# Designing a minibinder against stage III sporulation protein D

The target is stage III sporulation protein D from Eubacteriales, possibly a single domain of it.

Target sequence: MWKYSNNDEIFNRIIDEGHYIVENRATIRQTAAAFNVSKSTVYKDVTERLTEYNPVLAKDVSKVLAYNKAARYSRGGISTIIKHGNPRKIKTK

Starting binder, 88 residues: PSLIELLKEQVQALGSALIKTHLKNVRAVKELRKTGAGVSPELIDKLERIVAVTHDVQMRMIRKLKREIDELDAEIKALTGEEPDENN

Predicted starting complex, target first:
């Protein structure tokens, strides 16, 4: 059995949550389900803690979360594409 | 201690040391951005990306080594009839 410090385990979980969000365009809810932790824990992990651990990843996560929020407002994604100049697919789930 | 146990200790110690070194590098970039008069933001951004990529590579290597060690530990224990559990 691997003996991790609690700090190392928390660090690794937060990094993994960040990568999961970016790689899957995941919402906070989807990420919480995938890691079996609460939504509030994930939110704090990726909006507060991740900046101290990996600022580059934190910026990428922030963009995904903003994109997912805007996509909930936009049906079909046309206004989002025009405003950001980004031709990415719009996730509606 | 068995060889498997020594390797686990070594890989775990390396992983912890890499996290500590990485966090020192993150803080160093933050300080450079705050106080680095004359250093362009573009150069600081390049350094920040190298810090992040370096850590990603290191963590992937650590996870691969841990997985391979766990697989070997289980295989050895199956051959000797022992449980693959880590508590000696």
């Amino acid at each position: 059995m691997w003996k991790y410090s609690n700090n190392d385990e928390i660090f690794n979980r937060i990094i993994d949550e960040g990568h999961y969000i970016v790689e899957n365009r995941a919402t906070i809810r989807q990420t919480a389900a995938a890691f079996n932790v609460s939504k509030s824990t994930v939110y704090k992990d990726v909006t507060e803690r991740l900046t101290e651990y990996n600022p580059v990843l934190a910026k990428d996560v922030s963009k995904v979360l903003a994109y997912n929020k805007a996509a909930r407002y936009s049906r079909g994604g046309i206004s989002t594409i025009i405003k950001h100049g980004n031709p990415r697919k719009i996730k509606t789930k | 201690p068995s060889l498997i146990e020594l390797l686990k200790e070594q890989v775990q110690a390396l992983g912890s040391a890499l996290i500590k070194t990485h966090l020192k590098n993150v803080r160093a970039v933050k300080e450079l951005r705050k106080t680095g008069a004359g250093v362009s933001p573009e150069l600081i951004d390049k350094l920040e990306r190298i810090v992040a990529v370096t850590h990603d590579v290191q963590m992937r290597m650590i996870r691969k080594l841990k997985r391979e060690i766990d697989e070997l530990d289980a295989e050895i224990k199956a051959l000797t009839g022992e449980e693959p559990d880590e508590n000696n």

The target's site comprises an N-terminal loop (Met1 to Tyr4), a helical face (Asp8 to Glu23) and a patch from Glu52 to Val56. The binder meets it with two helices.

Every structure and binding outcome here is computed, and none is measured. Each variant is compared with the parent sequence, the best design up to that point.

## 1. K8G

Problem: Binder Lys8, in helix 1, rests against target Trp2. True or false: the K8G variant is predicted to bind less tightly than the parent sequence.

Solution: True, and it has no reliable placement on the target. Glycine removes the chain that covers the indole ring and may also destabilize the helix.

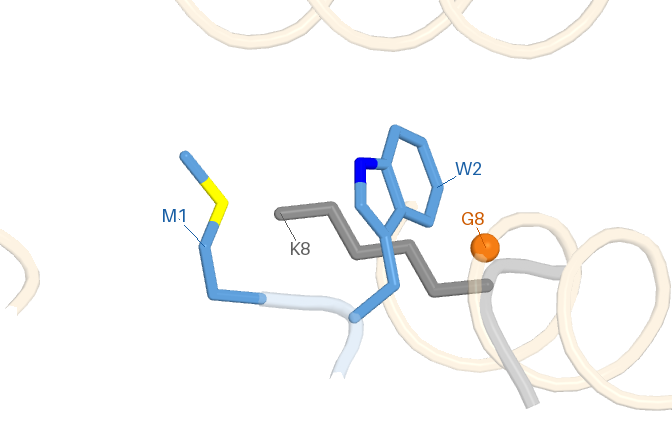
K8G beside target Met1 and Trp2, with the old side chain gray, the new one orange and target residues blue. Dashes in these pictures mark polar contacts in a single prediction; some don't hold up in repeat predictions, and the text doesn't count them.

## 2. A52F

Problem: Binder Ala52, in helix 2, sits against target Val56. Briefly, what does A52F do to predicted binding?

Solution: It impairs it greatly, leaving the binding arrangement uncertain. A phenyl ring is probably too bulky where a methyl group already reaches the target.

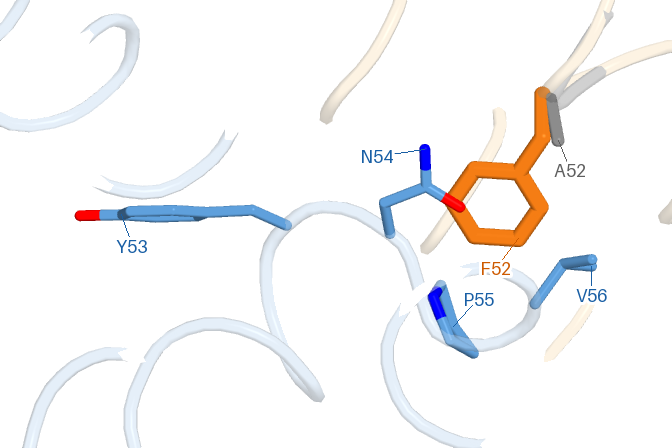
A52F laid onto the parent's pose, with target Tyr53, Asn54, Pro55 and Val56.

## 3. K8N

Problem: Binder Lys8 lies against target Trp2. Is this binder improved by K8N?

Solution: It appears not; predicted binding worsens sharply, with no dependable docking. Like glycine, asparagine lacks lysine's long hydrocarbon stem and is a poorer helix former, which may explain both losses.

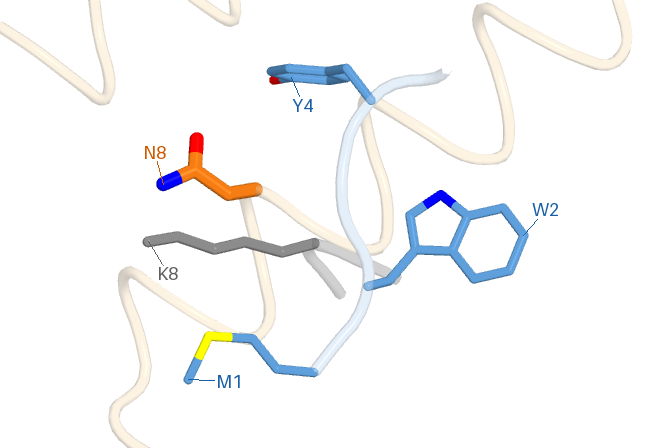
K8N with target Met1, Trp2 and Tyr4.

## 4. E48K

Problem: Binder Glu48, in helix 2, touches target Pro55 and Val56 and forms a salt bridge with target Lys59. Would you expect E48K to loosen the binder's hold?

Solution: Yes, the predicted hold loosens greatly, and no trustworthy complex emerges. Reversing the charge likely turns attraction to target Lys59 into repulsion.

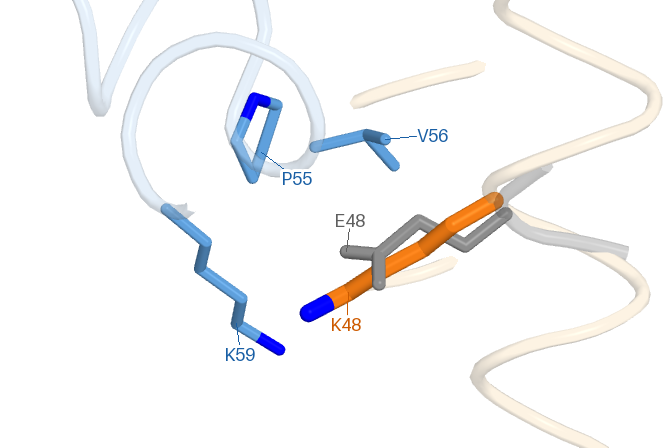
E48K laid onto the parent's pose, with target Pro55, Val56 and Lys59.

## 5. D70H

Problem: Binder Asp70, in helix 2, lies against target Trp2 and hydrogen-bonds to it. How does D70H affect the computed favourability of binding?

Solution: It goes down, and the binder's position becomes uncertain. A carboxylate is a good partner for an indole NH, and the larger, mostly neutral histidine may not reproduce that pairing.

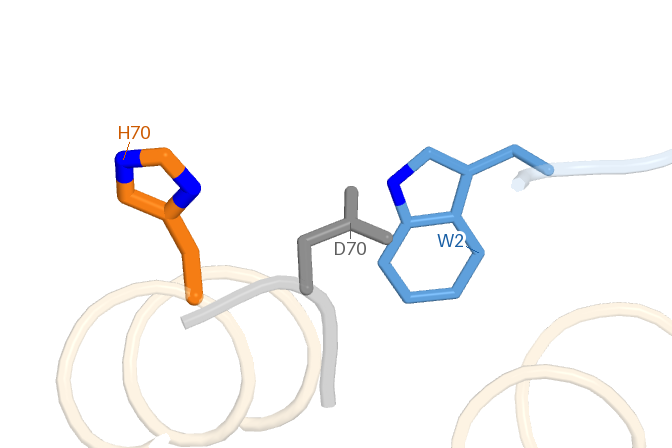
D70H with target Trp2.

## 6. L23N

Problem: Binder Leu23, in helix 1, nestles against target Phe11 and Tyr53. Does L23N strengthen predicted binding?

Solution: No, it gets much weaker, without a credible bound arrangement. A small polar amide is probably a poor replacement for leucine against two aromatic rings.

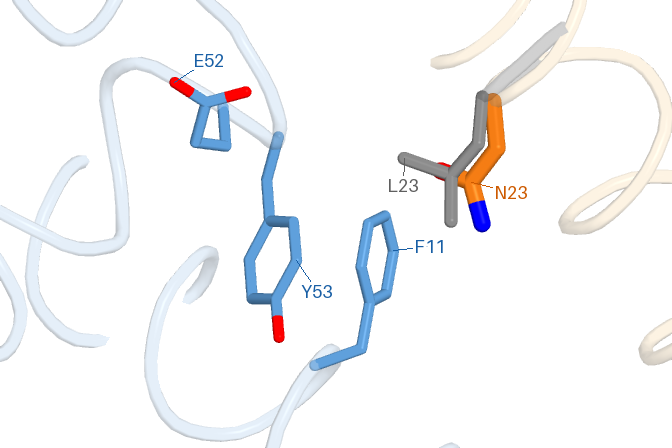
L23N laid onto the parent's pose, with target Phe11, Glu52 and Tyr53.

## 7. I19D+A52V+M59I

Problem: Binder Ile19, in helix 1, contacts target Asp8 and Phe11. In helix 2, Ala52 meets target Val56 and Met59 grazes target Asn12. True or false: the I19D+A52V+M59I variant is predicted to bind less tightly than the parent sequence.

Solution: True, far less tightly, and it cannot be placed reliably. An aspartate beside target Asp8 and Phe11 could bring both repulsion and a buried charge, but the three substitutions cannot be judged separately.

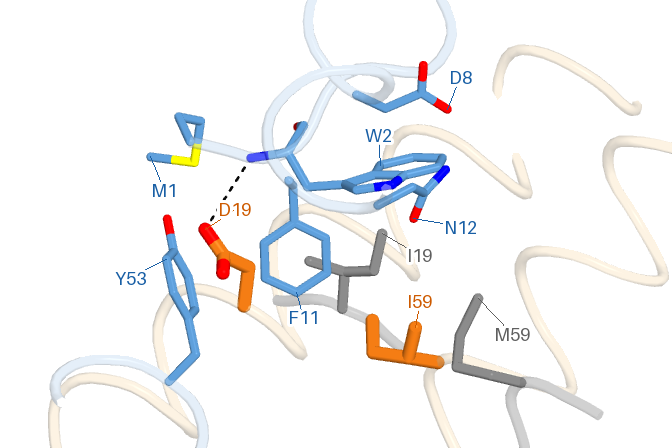
I19D and M59I with target Met1, Trp2, Asp8, Phe11, Asn12 and Tyr53.

## 8. R63K

Problem: Binder Arg63, in helix 2, forms a salt bridge with target Asp16. Briefly, what does R63K do to predicted binding?

Solution: It has essentially no effect, so the parent sequence stays. Lysine keeps the salt bridge, suggesting that either positive side chain serves. Elsewhere, binder Gln12 gains contact with target Tyr4, while binder Lys66 loses its hydrogen bond to that tyrosine.

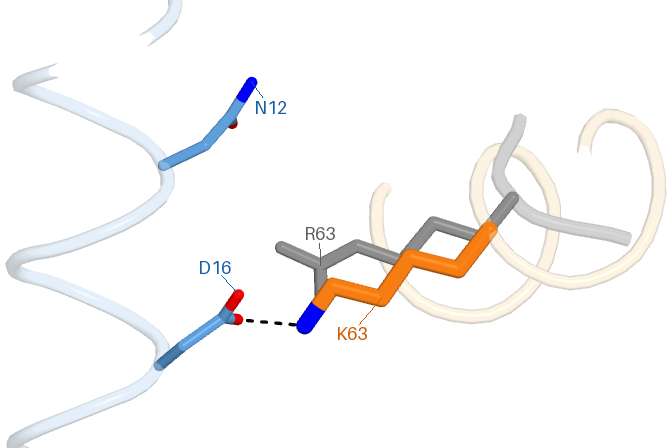
R63K with target Asn12 and Asp16.

## 9. G15D

Problem: Binder Gly15, in helix 1, has no lasting contact with the target. Is this binder improved by G15D?

Solution: It appears so; predicted binding improves, and the variant becomes the parent sequence. Asp15 only brushes target Tyr4 and Asn12, so contacts explain little here. Replacing glycine may steady the helix while putting a polar group near polar neighbours.

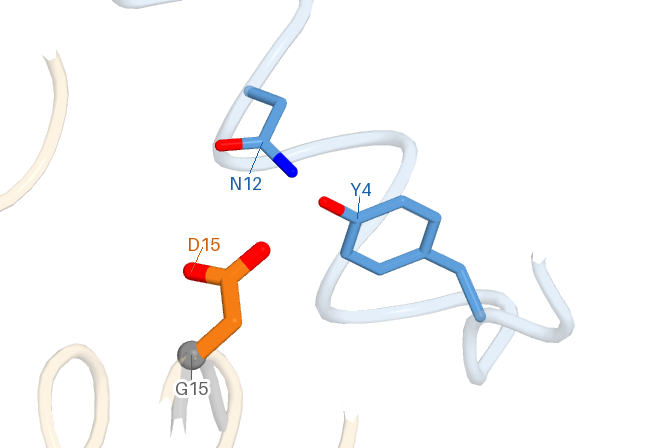
G15D with target Tyr4 and Asn12.

## 10. M59W

Problem: In the current parent sequence, binder Met59 leans on target Ile15. Would you expect M59W to loosen the binder's hold?

Solution: No, the predicted hold tightens, and M59W is carried forward. Trp59 covers target Ile15 and His19 and hydrogen-bonds to target Asp16, while binder Arg63 gains a hydrogen bond to target Asn12. The indole likely suits this mixed surface because it combines a broad nonpolar face with a donor NH.

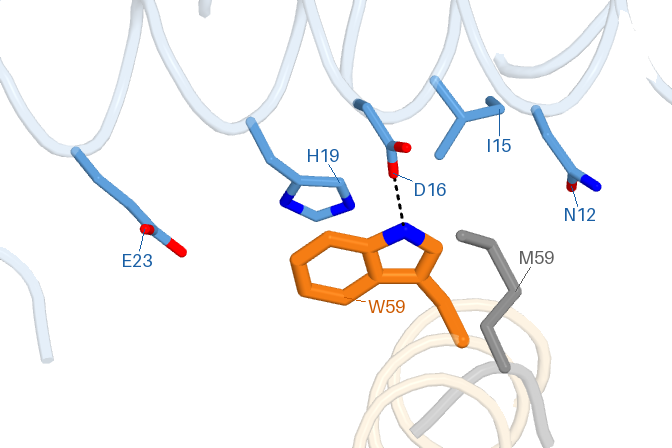
M59W with target Asn12, Ile15, Asp16, His19 and Glu23.

## 11. L6E+R49E+V53H

Problem: Binder Leu6 in helix 1, and Arg49 and Val53 in helix 2, make no persistent target contacts. How does L6E+R49E+V53H affect the computed favourability of binding?

Solution: It goes up, and all three substitutions join the parent sequence. Glu49 just grazes target Val56, Glu6 and His53 still lack regular contacts, and binder Glu48 gains packing against target Pro55. These small shifts do not clearly explain the gain, and no single substitution can be credited.

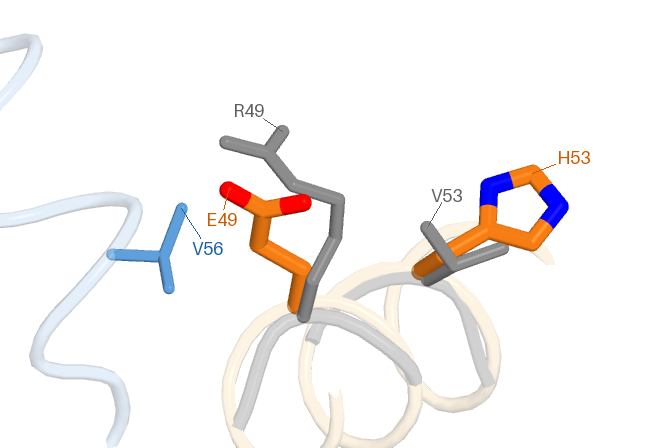
R49E and V53H with target Val56.

## 12. I19L

Problem: Binder Ile19 fits against target Asp8 and Phe11. Does I19L strengthen predicted binding?

Solution: No, it gets much weaker. Leu19 still reaches target Phe11 but not Asp8, and binder His22 also loses contact with Phe11. The two side chains are isomers, so this spot appears to need isoleucine's branching pattern as well as its nonpolar character.

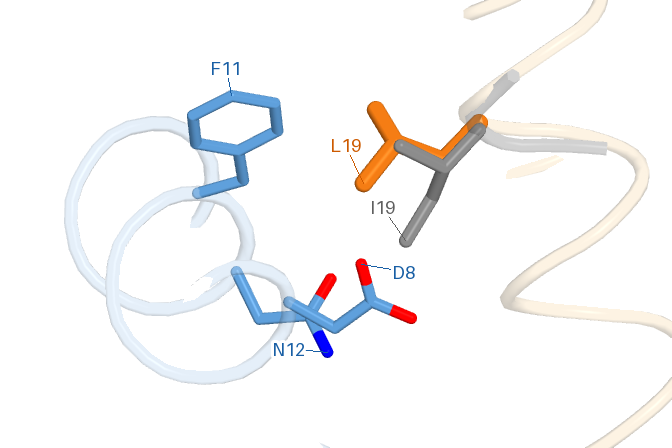
I19L with target Asp8, Phe11 and Asn12.

## 13. W59I

Problem: Binder Trp59 spans target Ile15 and His19 and hydrogen-bonds to target Asp16. True or false: the W59I variant is predicted to bind less tightly than the parent sequence.

Solution: True. Ile59 only skims target Ile15, probably being too short, and it has no side-chain donor. Farther away, binder Gln12 loses its hydrogen bond to the backbone of target Lys3. Binder Asp15 also loses the packing and hydrogen bond it makes with target Tyr4 in this parent sequence.

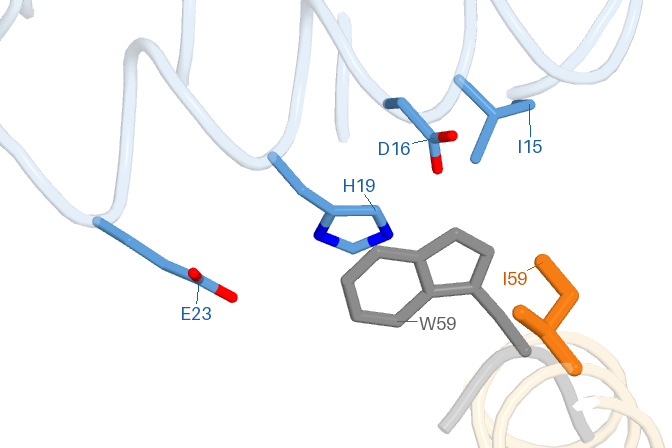
W59I with target Ile15, Asp16, His19 and Glu23.

## 14. Q12N

Problem: Binder Gln12, in helix 1, lies along target Trp2, Lys3 and Tyr4 and hydrogen-bonds to the Lys3 backbone. Briefly, what does Q12N do to predicted binding?

Solution: It impairs it severely. Asn12 keeps the hydrogen bond but packs only against target Trp2. Being one methylene shorter, it apparently cannot cover the rest of the loop, so the amide alone seems insufficient.

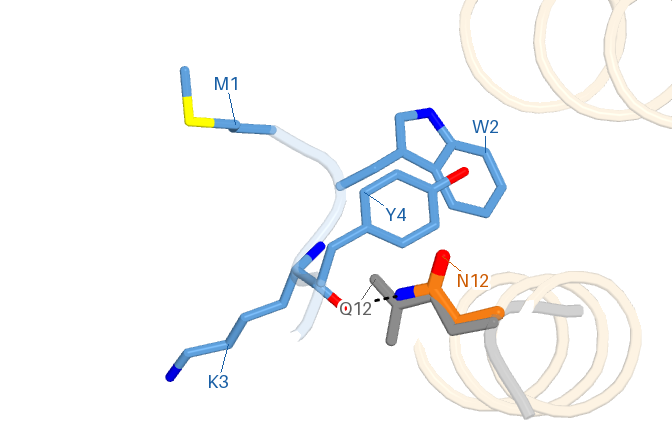
Q12N with target Met1, Trp2, Lys3 and Tyr4.

## 15. E48D

Problem: In this parent sequence, binder Glu48 rests on target Pro55 and Val56. Is this binder improved by E48D?

Solution: It appears not; predicted binding is about the same, and Glu48 stays. Asp48 touches both target residues only lightly. Taken with E48K, this suggests that charge matters more here than close packing, although the earlier salt bridge to target Lys59 is not evident in this parent sequence.

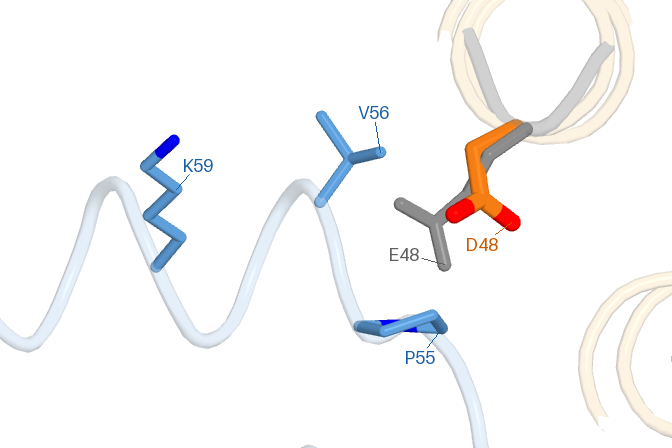
E48D with target Pro55, Val56 and Lys59.

## 16. Q12M+L23Q+E48K

Problem: Binder Gln12 holds the target's Trp2 to Tyr4 stretch, Leu23 meets target Phe11 and Tyr53, and Glu48 meets target Pro55 and Val56. Would you expect Q12M+L23Q+E48K to loosen the binder's hold?

Solution: Yes, the predicted hold loosens greatly. Met12 keeps the packing but loses the backbone hydrogen bond, Gln23 retains only target Phe11, and Lys48 merely brushes target Val56. Binder Asp15 gains a hydrogen bond to target Asn12, but binder Arg63 loses its salt bridge to target Asp16. E48K is unfavourable alone in an earlier parent sequence, yet any of the three could contribute here.

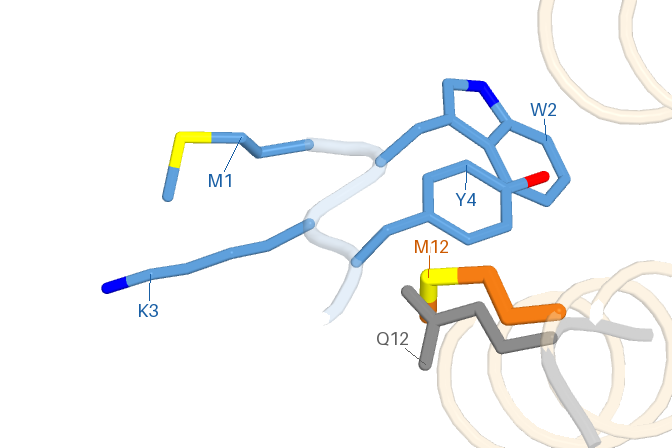
Q12M with target Met1, Trp2, Lys3 and Tyr4.

## 17. W59M

Problem: Binder Trp59 engages target Ile15, Asp16 and His19. How does W59M affect the computed favourability of binding?

Solution: It goes down steeply. Met59 keeps only target Ile15, and binder His55 loses its own contact with that residue. As with isoleucine, the missing ring and donor are the likely cause, though the contacts do not explain why methionine fares worse.

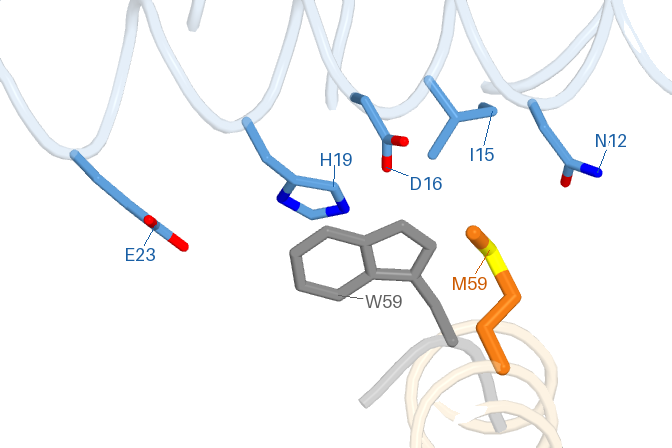
W59M with target Asn12, Ile15, Asp16, His19 and Glu23.

## What this target wants from a binder

The best design is variant 11, which carries L6E+G15D+R49E+V53H+M59W. It is predicted to bind far better than the starting binder, and its interface is modelled with confidence.

Final sequence: PSLIEELKEQVQALDSALIKTHLKNVRAVKELRKTGAGVSPELIDKLEEIVAHTHDVQWRMIRKLKREIDELDAEIKALTGEEPDENN

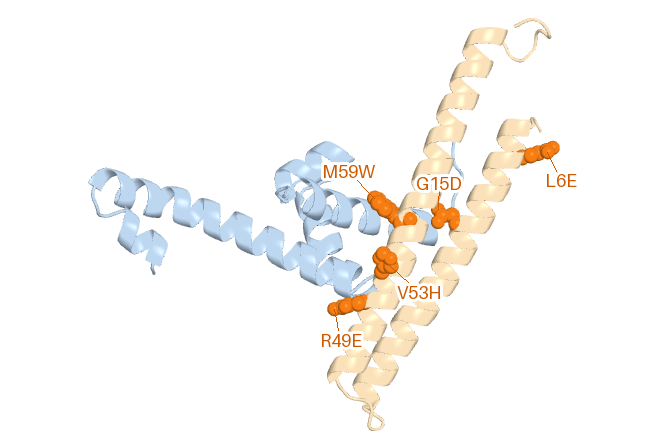
The whole final complex, with the target pale blue, the binder pale orange and side chains that differ from the start as orange spheres.

At the target's N-terminal loop, the predictions favor enclosing Trp2 and Tyr4 with side chains that both pack and hydrogen-bond. On the binder, that means a long Lys8, a Gln12 with reach as well as an amide, and Asp70 as an acceptor, with Asp15 preferred over glycine. Binder Val11, Lys66 and Ile69 complete the enclosure, though no variant tests them.

Around target Phe11 and Tyr53, they favor closely fitted nonpolar residues, binder Ile19 and Leu23. Along target Ile15, Asp16 and His19, they favor a large aromatic donor, binder Trp59, with arginine or lysine at binder position 63. Near target Pro55 and Val56, they favor a small residue at binder position 52 and either acid at 48.

The predictions argue against shortening binder residues 8 or 12, reshaping Ile19, making position 23 polar, or giving up tryptophan at 59. They also disfavor a positive charge at 48, a bulky ring at 52 and histidine at 70.